A minibinder for a phosphoribosyltransferase domain-containing protein

The target, a phosphoribosyltransferase domain-containing protein from Gammaproteobacteria, is represented by this sequence: MAKDYSSDKIYKLCDYPPYRRFGEDNPDRNKDTYRIMDLKNPSSNNHQSAIKHFGTNFSAGLKKLVVNIKTDKIQVAIVPSSKKGKRSSGLEAILKMVEEVAIIYDPLFLVRDEDVPASHEGGNRSIEKHINSISVKKIPDPNIPMLILDDVTTTGNSLEACEKILKKKGVTLIYKVAIGKTV

The starting design is a minibinder of 73 residues: PPDVDLAEQPEEAVDRFYDLRAERSSLARRIRKTGDGAEKADLRRQFNAVAAEIYRDFGLKNLSPVLERALSQ

Predicted structure:
Amino acid sequence: MAKDYSSDKIYKLCDYPPYRRFGEDNPDRNKDTYRIMDLKNPSSNNHQSAIKHFGTNFSAGLKKLVVNIKTDKIQVAIVPSSKKGKRSSGLEAILKMVEEVAIIYDPLFLVRDEDVPASHEGGNRSIEKHINSISVKKIPDPNIPMLILDDVTTTGNSLEACEKILKKKGVTLIYKVAIGKTV
Amino acid sequence: PPDVDLAEQPEEAVDRFYDLRAERSSLARRIRKTGDGAEKADLRRQFNAVAAEIYRDFGLKNLSPVLERALSQ
Repeated sequence: MAKDYSSDKIYKLCDYPPYRRFGEDNPDRNKDTYRIMDLKNPSSNNHQSAIKHFGTNFSAGLKKLVVNIKTDKIQVAIVPSSKKGKRSSGLEAILKMVEEVAIIYDPLFLVRDEDVPASHEGGNRSIEKHINSISVKKIPDPNIPMLILDDVTTTGNSLEACEKILKKKGVTLIYKVAIGKTV
Repeated sequence: PPDVDLAEQPEEAVDRFYDLRAERSSLARRIRKTGDGAEKADLRRQFNAVAAEIYRDFGLKNLSPVLERALSQ
């Protein structure tokens, strides 16, 4: 556990060994592979169990964060799907589980205006594609800390793009969290 | 055996389920990769034992979403 939280880091709840790697079944699949797959699929038989597991862990981490940065409330923005209009219902359900921290969440904080390919590209071109396809439809309060939440991050490019967008809208203190980081 | 709702189970049971699911996946991959008949047969026995454990402790719906779909038709 870090003593201080940094806005320069991307935090994670777990590692994510992907289901497939290099075009074949990943031999490193583990329980978090399947939990994350269940979190991301609302039709999964175990969707609610995945929400409960990650929601419990997210709530605990968020409580530590808000105590550390000495705030009584936090804004949350969810990284929009690469597909316009697709909802992250698992992440929204996780936010609804949080009872001990006042969360300001609005799906209009970050909106995907235009489909982008699922990112397999690194570097500035990937970040630029995200910046050019995401807009802020509701401007957050610049005086309230913001947490940007994603389900899975590989390169961090989507999270970094969302951070740049929100900073341009005046948000000064931003933390970045993914449920899983691809390993 | 009755179908178990994992959202109502203690974390230890949920962890065990996901460990078994991952172990079954690993065995399936190893079966496909193995050319030796005796080794393949032993891996199939292990796969079936893990599947039986999932069925006994968590029920048919938790054994396979594909199997659940097929049975509901």

The site combines helical target residues, among them K31, Y34, R35, D38, Q48, K52 and H53, with loop residues such as D25, P27, N45 and N46. The binder meets it mainly through helix 1, where Y18 rests against target K31, Y34 and R35 and hydrogen-bonds to target D38. All structures and binding changes described here are computed predictions, not observations.

The first mutant carries A7S, in a binder loop where the alanine lies against target Q48 and hydrogen-bonds through its backbone to target K52. Against the target, the A7S form is predicted to perform on a par with the running best, here the starting design. Serine keeps both interactions and also reaches target S49. A backbone bond needs no particular side chain, which may explain why so small a swap is tolerated. Alanine stays.

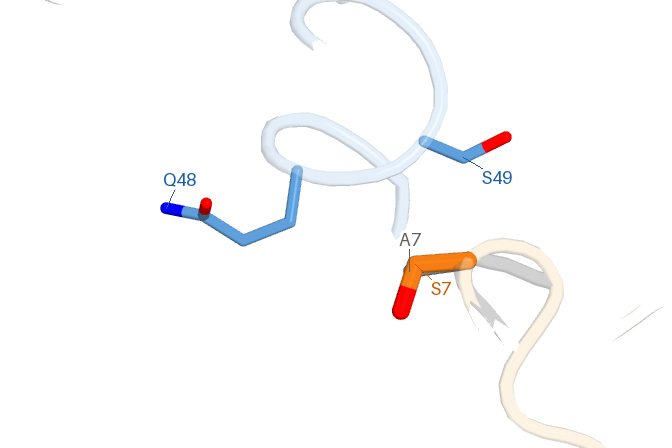
The A7S swap beside target Q48 and S49, with the old side chain in gray, the new one in orange and target residues in blue. Throughout, dashed lines are the polar contacts of just the one model drawn; the discussion ignores those that don't recur across predictions.

Q9H alters a nearby loop residue that only grazes target K52. If this swap is introduced, the expected result is no change in binding. Histidine is just as loosely engaged with K52, although binder D15 gains a contact with target K31. The position seems too peripheral for the swap to matter, and glutamine is kept.

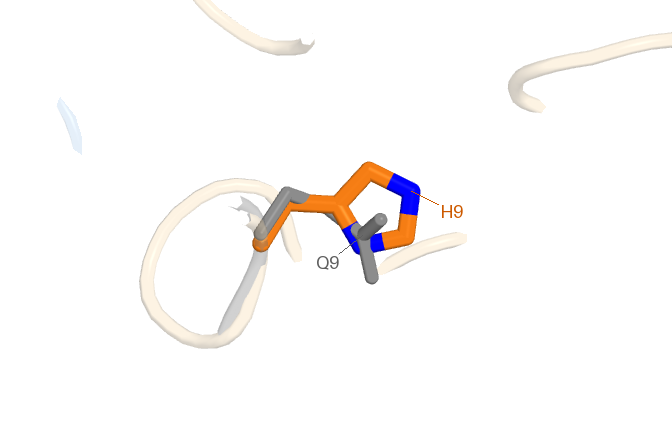
The Q9H swap, with no target residue near enough to be drawn.

D15F puts an aromatic ring in helix 1, replacing an aspartate that forms a salt bridge with target R35. With D15F, predicted binding weakens greatly. The mutant cannot be placed reliably on the target, so its contacts are unknown. A likely cause is the loss of the negative charge that pairs with the arginine, and the swap is dropped.

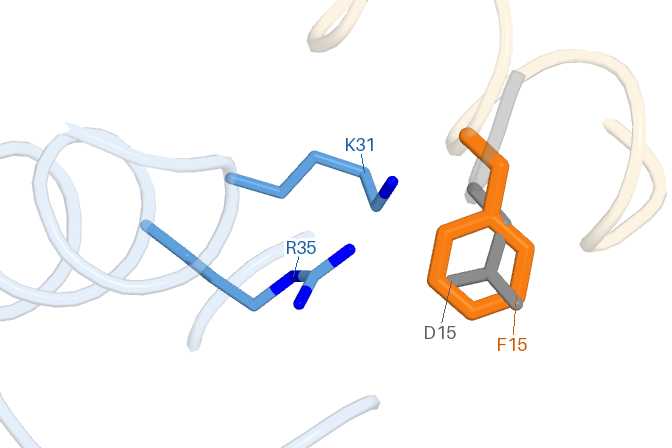
The D15F swap, shown with target K31 and R35.

Farther along helix 1, R29H replaces a binder arginine that leans on target P27. The swap is expected to leave the binder holding the target about as tightly. Histidine lies against the same proline, which suggests that this contact depends more on side-chain surface than on a full positive charge. The running best retains arginine.

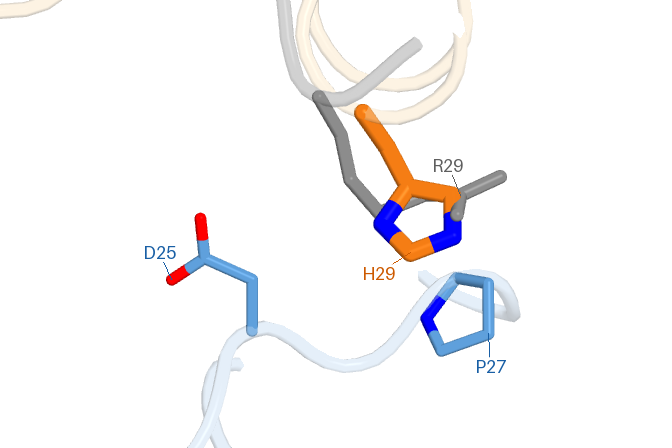
The binder's R29H swap near target D25 and P27.

F17T exchanges a helix 1 phenylalanine, in only marginal contact with target N46, for a small polar residue. The prediction classes this mutant as strongly affinity-lowering. No dependable bound arrangement emerges, and the slight original contact does not explain the loss. The ring may support the binder's own fold, and threonine is also a poorer helix former. Phenylalanine remains.

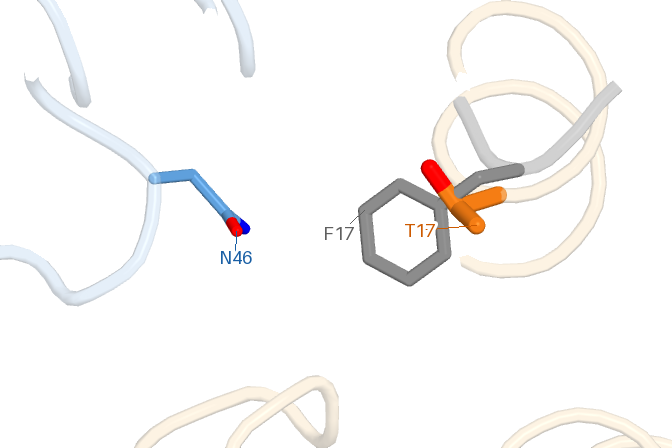
The F17T swap, shown with target N46.

A22V enlarges a helix 1 alanine that sits against target N30 and Y34. The A22V mutant shows better predicted binding. Valine keeps those neighbors and adds target K31. Binder D19 also comes to rest on K31, while binder S25 gives up its packing against target Y34. The added methyl groups plausibly fill space between the tyrosine ring and the lysine's hydrocarbon stem. This mutant becomes the running best.

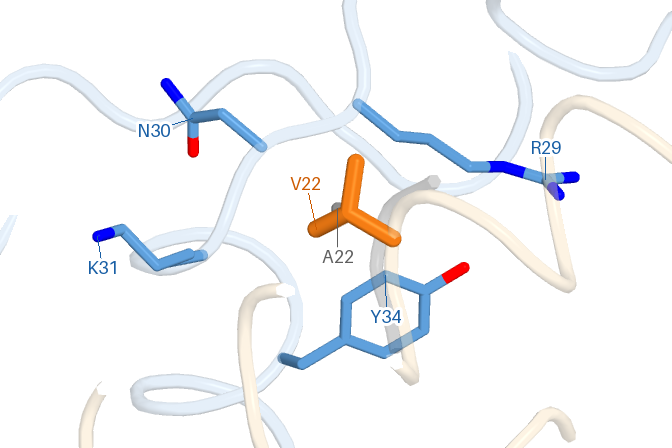
The A22V swap among target R29, N30, K31 and Y34.

R21E reverses the charge of the adjacent binder residue, which lies along target Y34 and forms a salt bridge with target D38. In the computed comparison, the R21E form performs worse than the running best. The glutamate makes no lasting contact with the target. In this setting the swap probably deprives D38 of a positive partner and puts a like charge nearby, so it is not adopted.

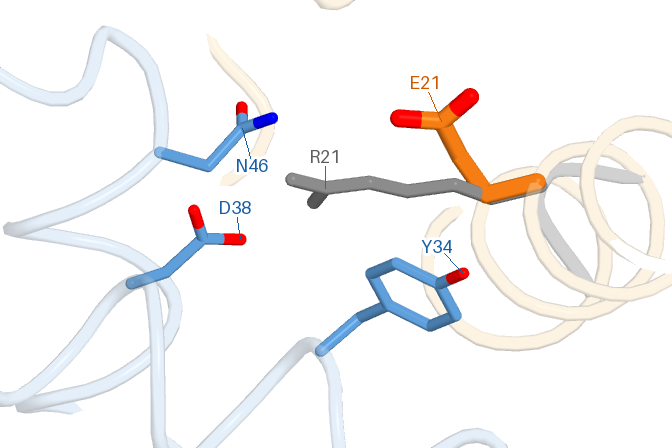
The R21E swap, shown with target Y34, D38 and N46.

P65S falls in helix 3, at a proline with no persistent target contact. If it is introduced, the predicted verdict for binding is improvement. Serine itself only brushes target N45 and N46, but binder R69, a turn farther on, now settles against target Y19 and M37. Proline restricts the backbone and lacks an amide hydrogen, so replacing it may let helix 3 sit more favorably on the target. P65S joins A22V in the running best.

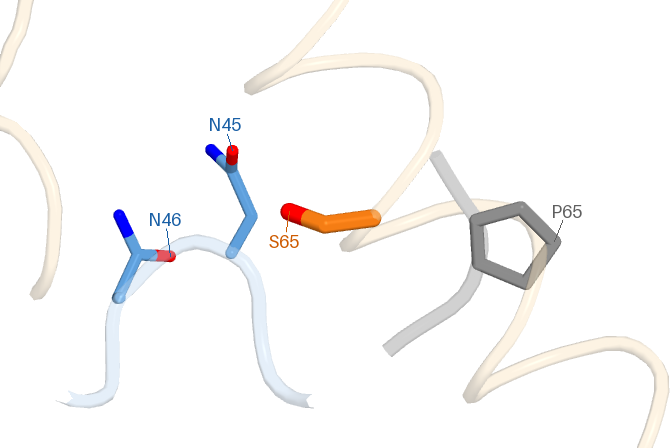
The P65S swap near target N45 and N46, with the old binder laid onto the new pose.

R69K changes the helix 3 arginine that now touches target Y19 and M37. With R69K, modelled binding holds steady. Lysine loses M37 and only skims Y19. Either that packing contributes little or the retained positive charge is what counts, and the gain from P65S may not rest on those contacts alone. Arginine is carried forward.

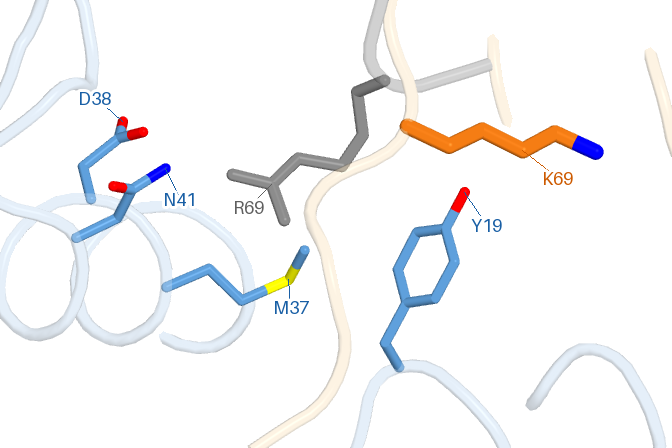
The R69K swap, shown with target Y19, M37, D38 and N41.

D19L removes a helix 1 aspartate that both rests on target K31 and forms a salt bridge with it. By the prediction, D19L leaves the binder attached about as tightly. Leucine still lies against the lysine but cannot pair with its charge, and binder R69 loses touch with target M37. Nonpolar contact may compensate, or the bridge may be worth little in competition with water. The running best is unchanged.

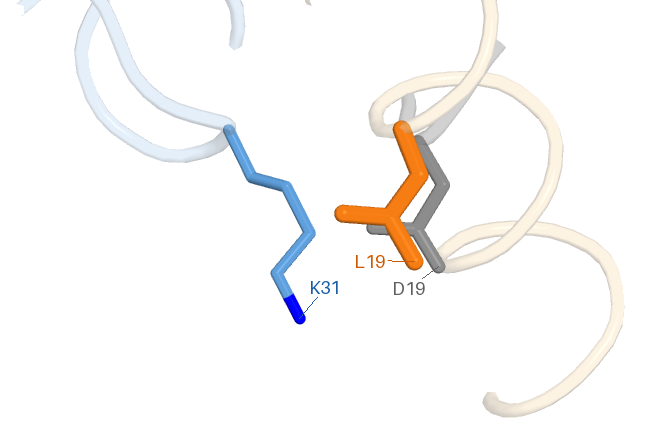
The D19L swap beside target K31.

A7D places a charge at the binder loop alanine that touches target Q48 and bonds through its backbone to target K52. This mutant is computed to be affinity-lowering. Aspartate keeps those interactions and adds target S49, just as serine does, while binder K61 gains a contact with target N45. The contacts therefore do not account for the decline. One possibility is the cost of partly shielding a carboxylate from water without giving it a salt bridge. The swap is discarded.

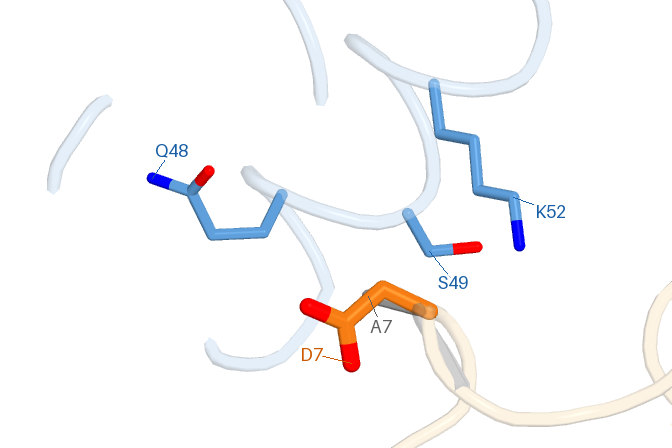
The A7D swap, shown with target Q48, S49 and K52.

D19E lengthens the acidic helix 1 side chain that lies against target K31 and pairs with its charge. The D19E mutant shows essentially unchanged binding in the model. Glutamate preserves both interactions, and binder R29 gains a hydrogen bond to the backbone of target P27. Since aspartate, glutamate and leucine fare alike, the position appears permissive. Aspartate stays.

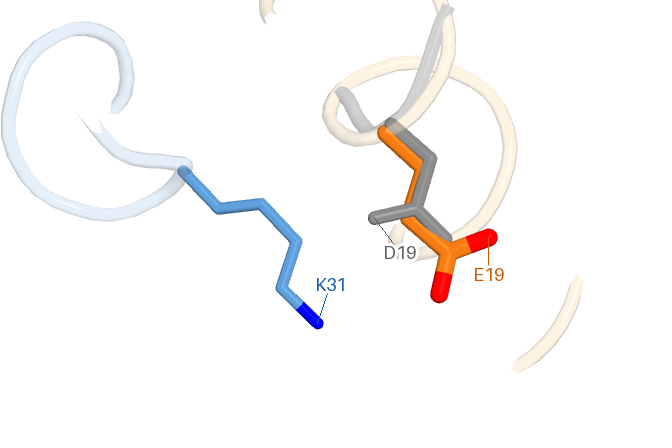
The D19E swap beside target K31.

D15M substitutes a flexible, uncharged side chain for the helix 1 aspartate bridged to target R35. Against the target, the D15M form is predicted to perform far worse than the running best. Methionine makes only glancing contact with target K31 and R35, and binder R69 parts from target Y19. Two differently shaped nonpolar residues have now fared badly here, which points to the lost charge pair as the common cause. D15 is retained.

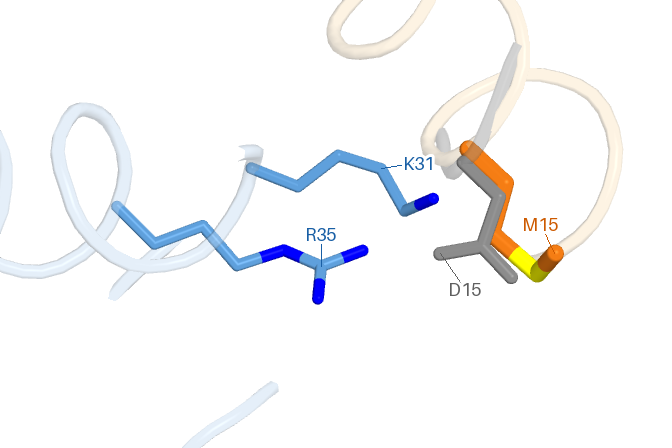
The D15M swap, shown with target K31 and R35.

R32K alters the helix 1 arginine that forms a salt bridge with D25 in a target loop. If this swap is made, the forecast for binding is no change. Lysine forms the same bridge, so a positive charge on a long side chain seems to serve in either form. The running best keeps arginine.

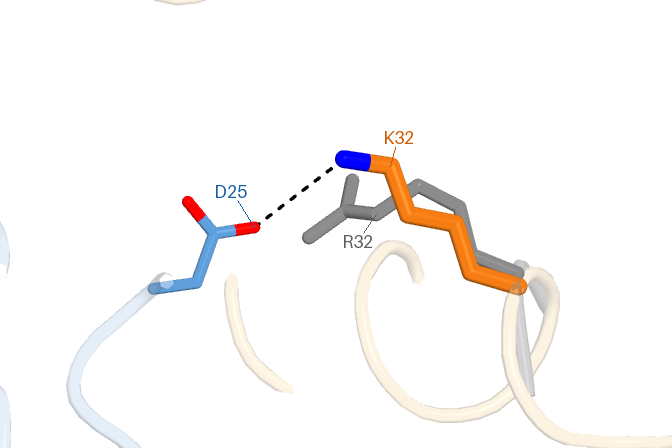
The R32K swap opposite target D25.

R21E is now made in the binder carrying both A22V and P65S, where the helix 1 arginine still lies on target Y34 and pairs with target D38. With R21E, predicted binding improves, and the mutant becomes the running best. Glutamate gives up the salt bridge but this time stays against Y34. In the resulting complex, binder R69 forms a salt bridge with D38 and touches target Y34 and M37.

The two R21E mutants differ in sequence only at position 65, so the opposite outcomes suggest that the swap depends on P65S. A reasonable inference is that serine lets R69 come within reach to take over D38, and that removing the positive charge at position 21 makes that approach easier.

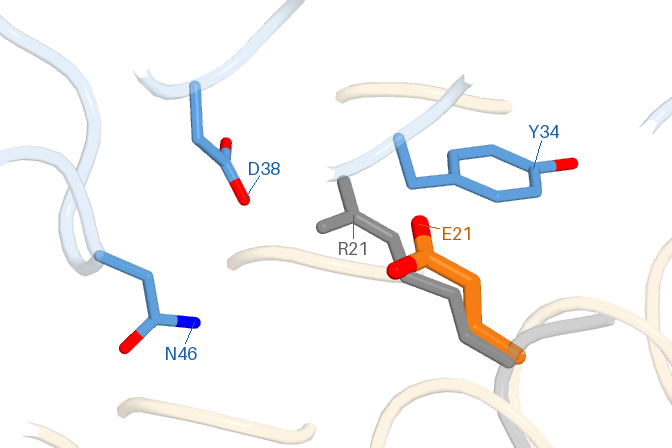
The R21E swap in close-up with target Y34, D38 and N46.

R29K returns to the binder's helix 1 arginine that rests on target P27. The swap is expected to leave the binder gripping the target about as firmly. Lysine keeps the proline contact, as histidine does, again suggesting that several side chains can supply the necessary surface. It is not carried forward.

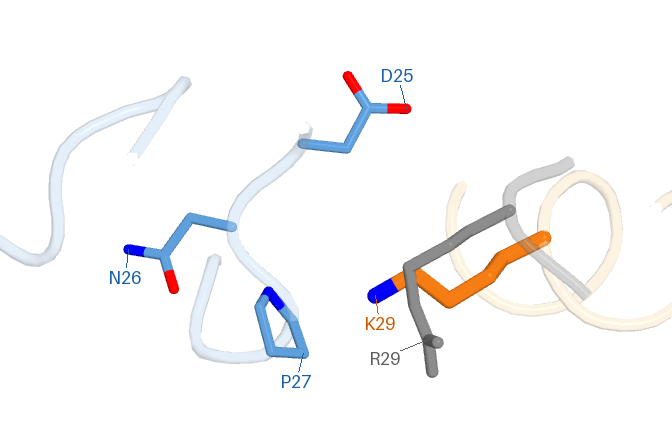
The binder's R29K swap near target D25, N26 and P27.

The best design overall carries R21E, A22V and P65S. It is predicted to bind far better than the starting design, and its interface is modelled with confidence.

Its sequence is: PPDVDLAEQPEEAVDRFYDLEVERSSLARRIRKTGDGAEKADLRRQFNAVAAEIYRDFGLKNLSSVLERALSQ

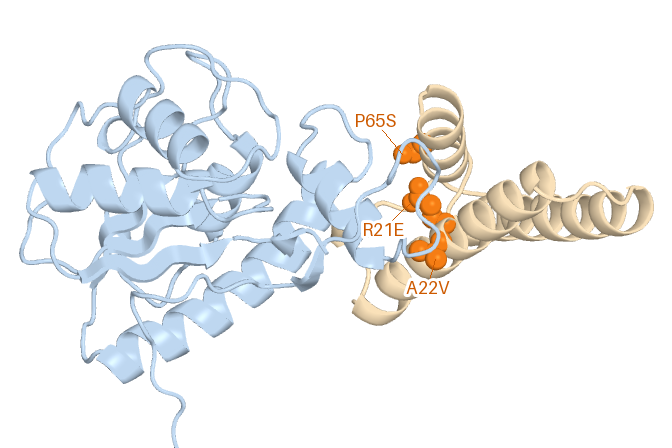
The whole final complex, with the target in pale blue, the binder in pale orange and the side chains that differ from the start as orange spheres.

Against this target, the predictions favor a helix laid across target K31, Y34 and R35, with an aspartate at binder position 15 to pair with R35 and a compact nonpolar residue, valine in preference to alanine, at position 22. Binder Y18 sits in the same patch, while binder S25, E11 and N62 hydrogen-bond to target R29 and Y34, to H53, and to N45 and N46, respectively. These binder residues are never swapped, so their importance is inferred from structure alone.

The predictions also favor serine over proline at binder position 65, and glutamate at position 21 in that setting, where binder R69 supplies the positive partner for target D38. Other binder positions allow more choice: arginine or lysine at 32 facing target D25, arginine, lysine or histidine at 29 on target P27, an acid or leucine at 19 on target K31, and alanine or serine at 7. The swaps to avoid, on the computed evidence, are a nonpolar residue at 15, threonine for the phenylalanine at 17, aspartate at 7, and a charge reversal at 21 while proline still occupies position 65.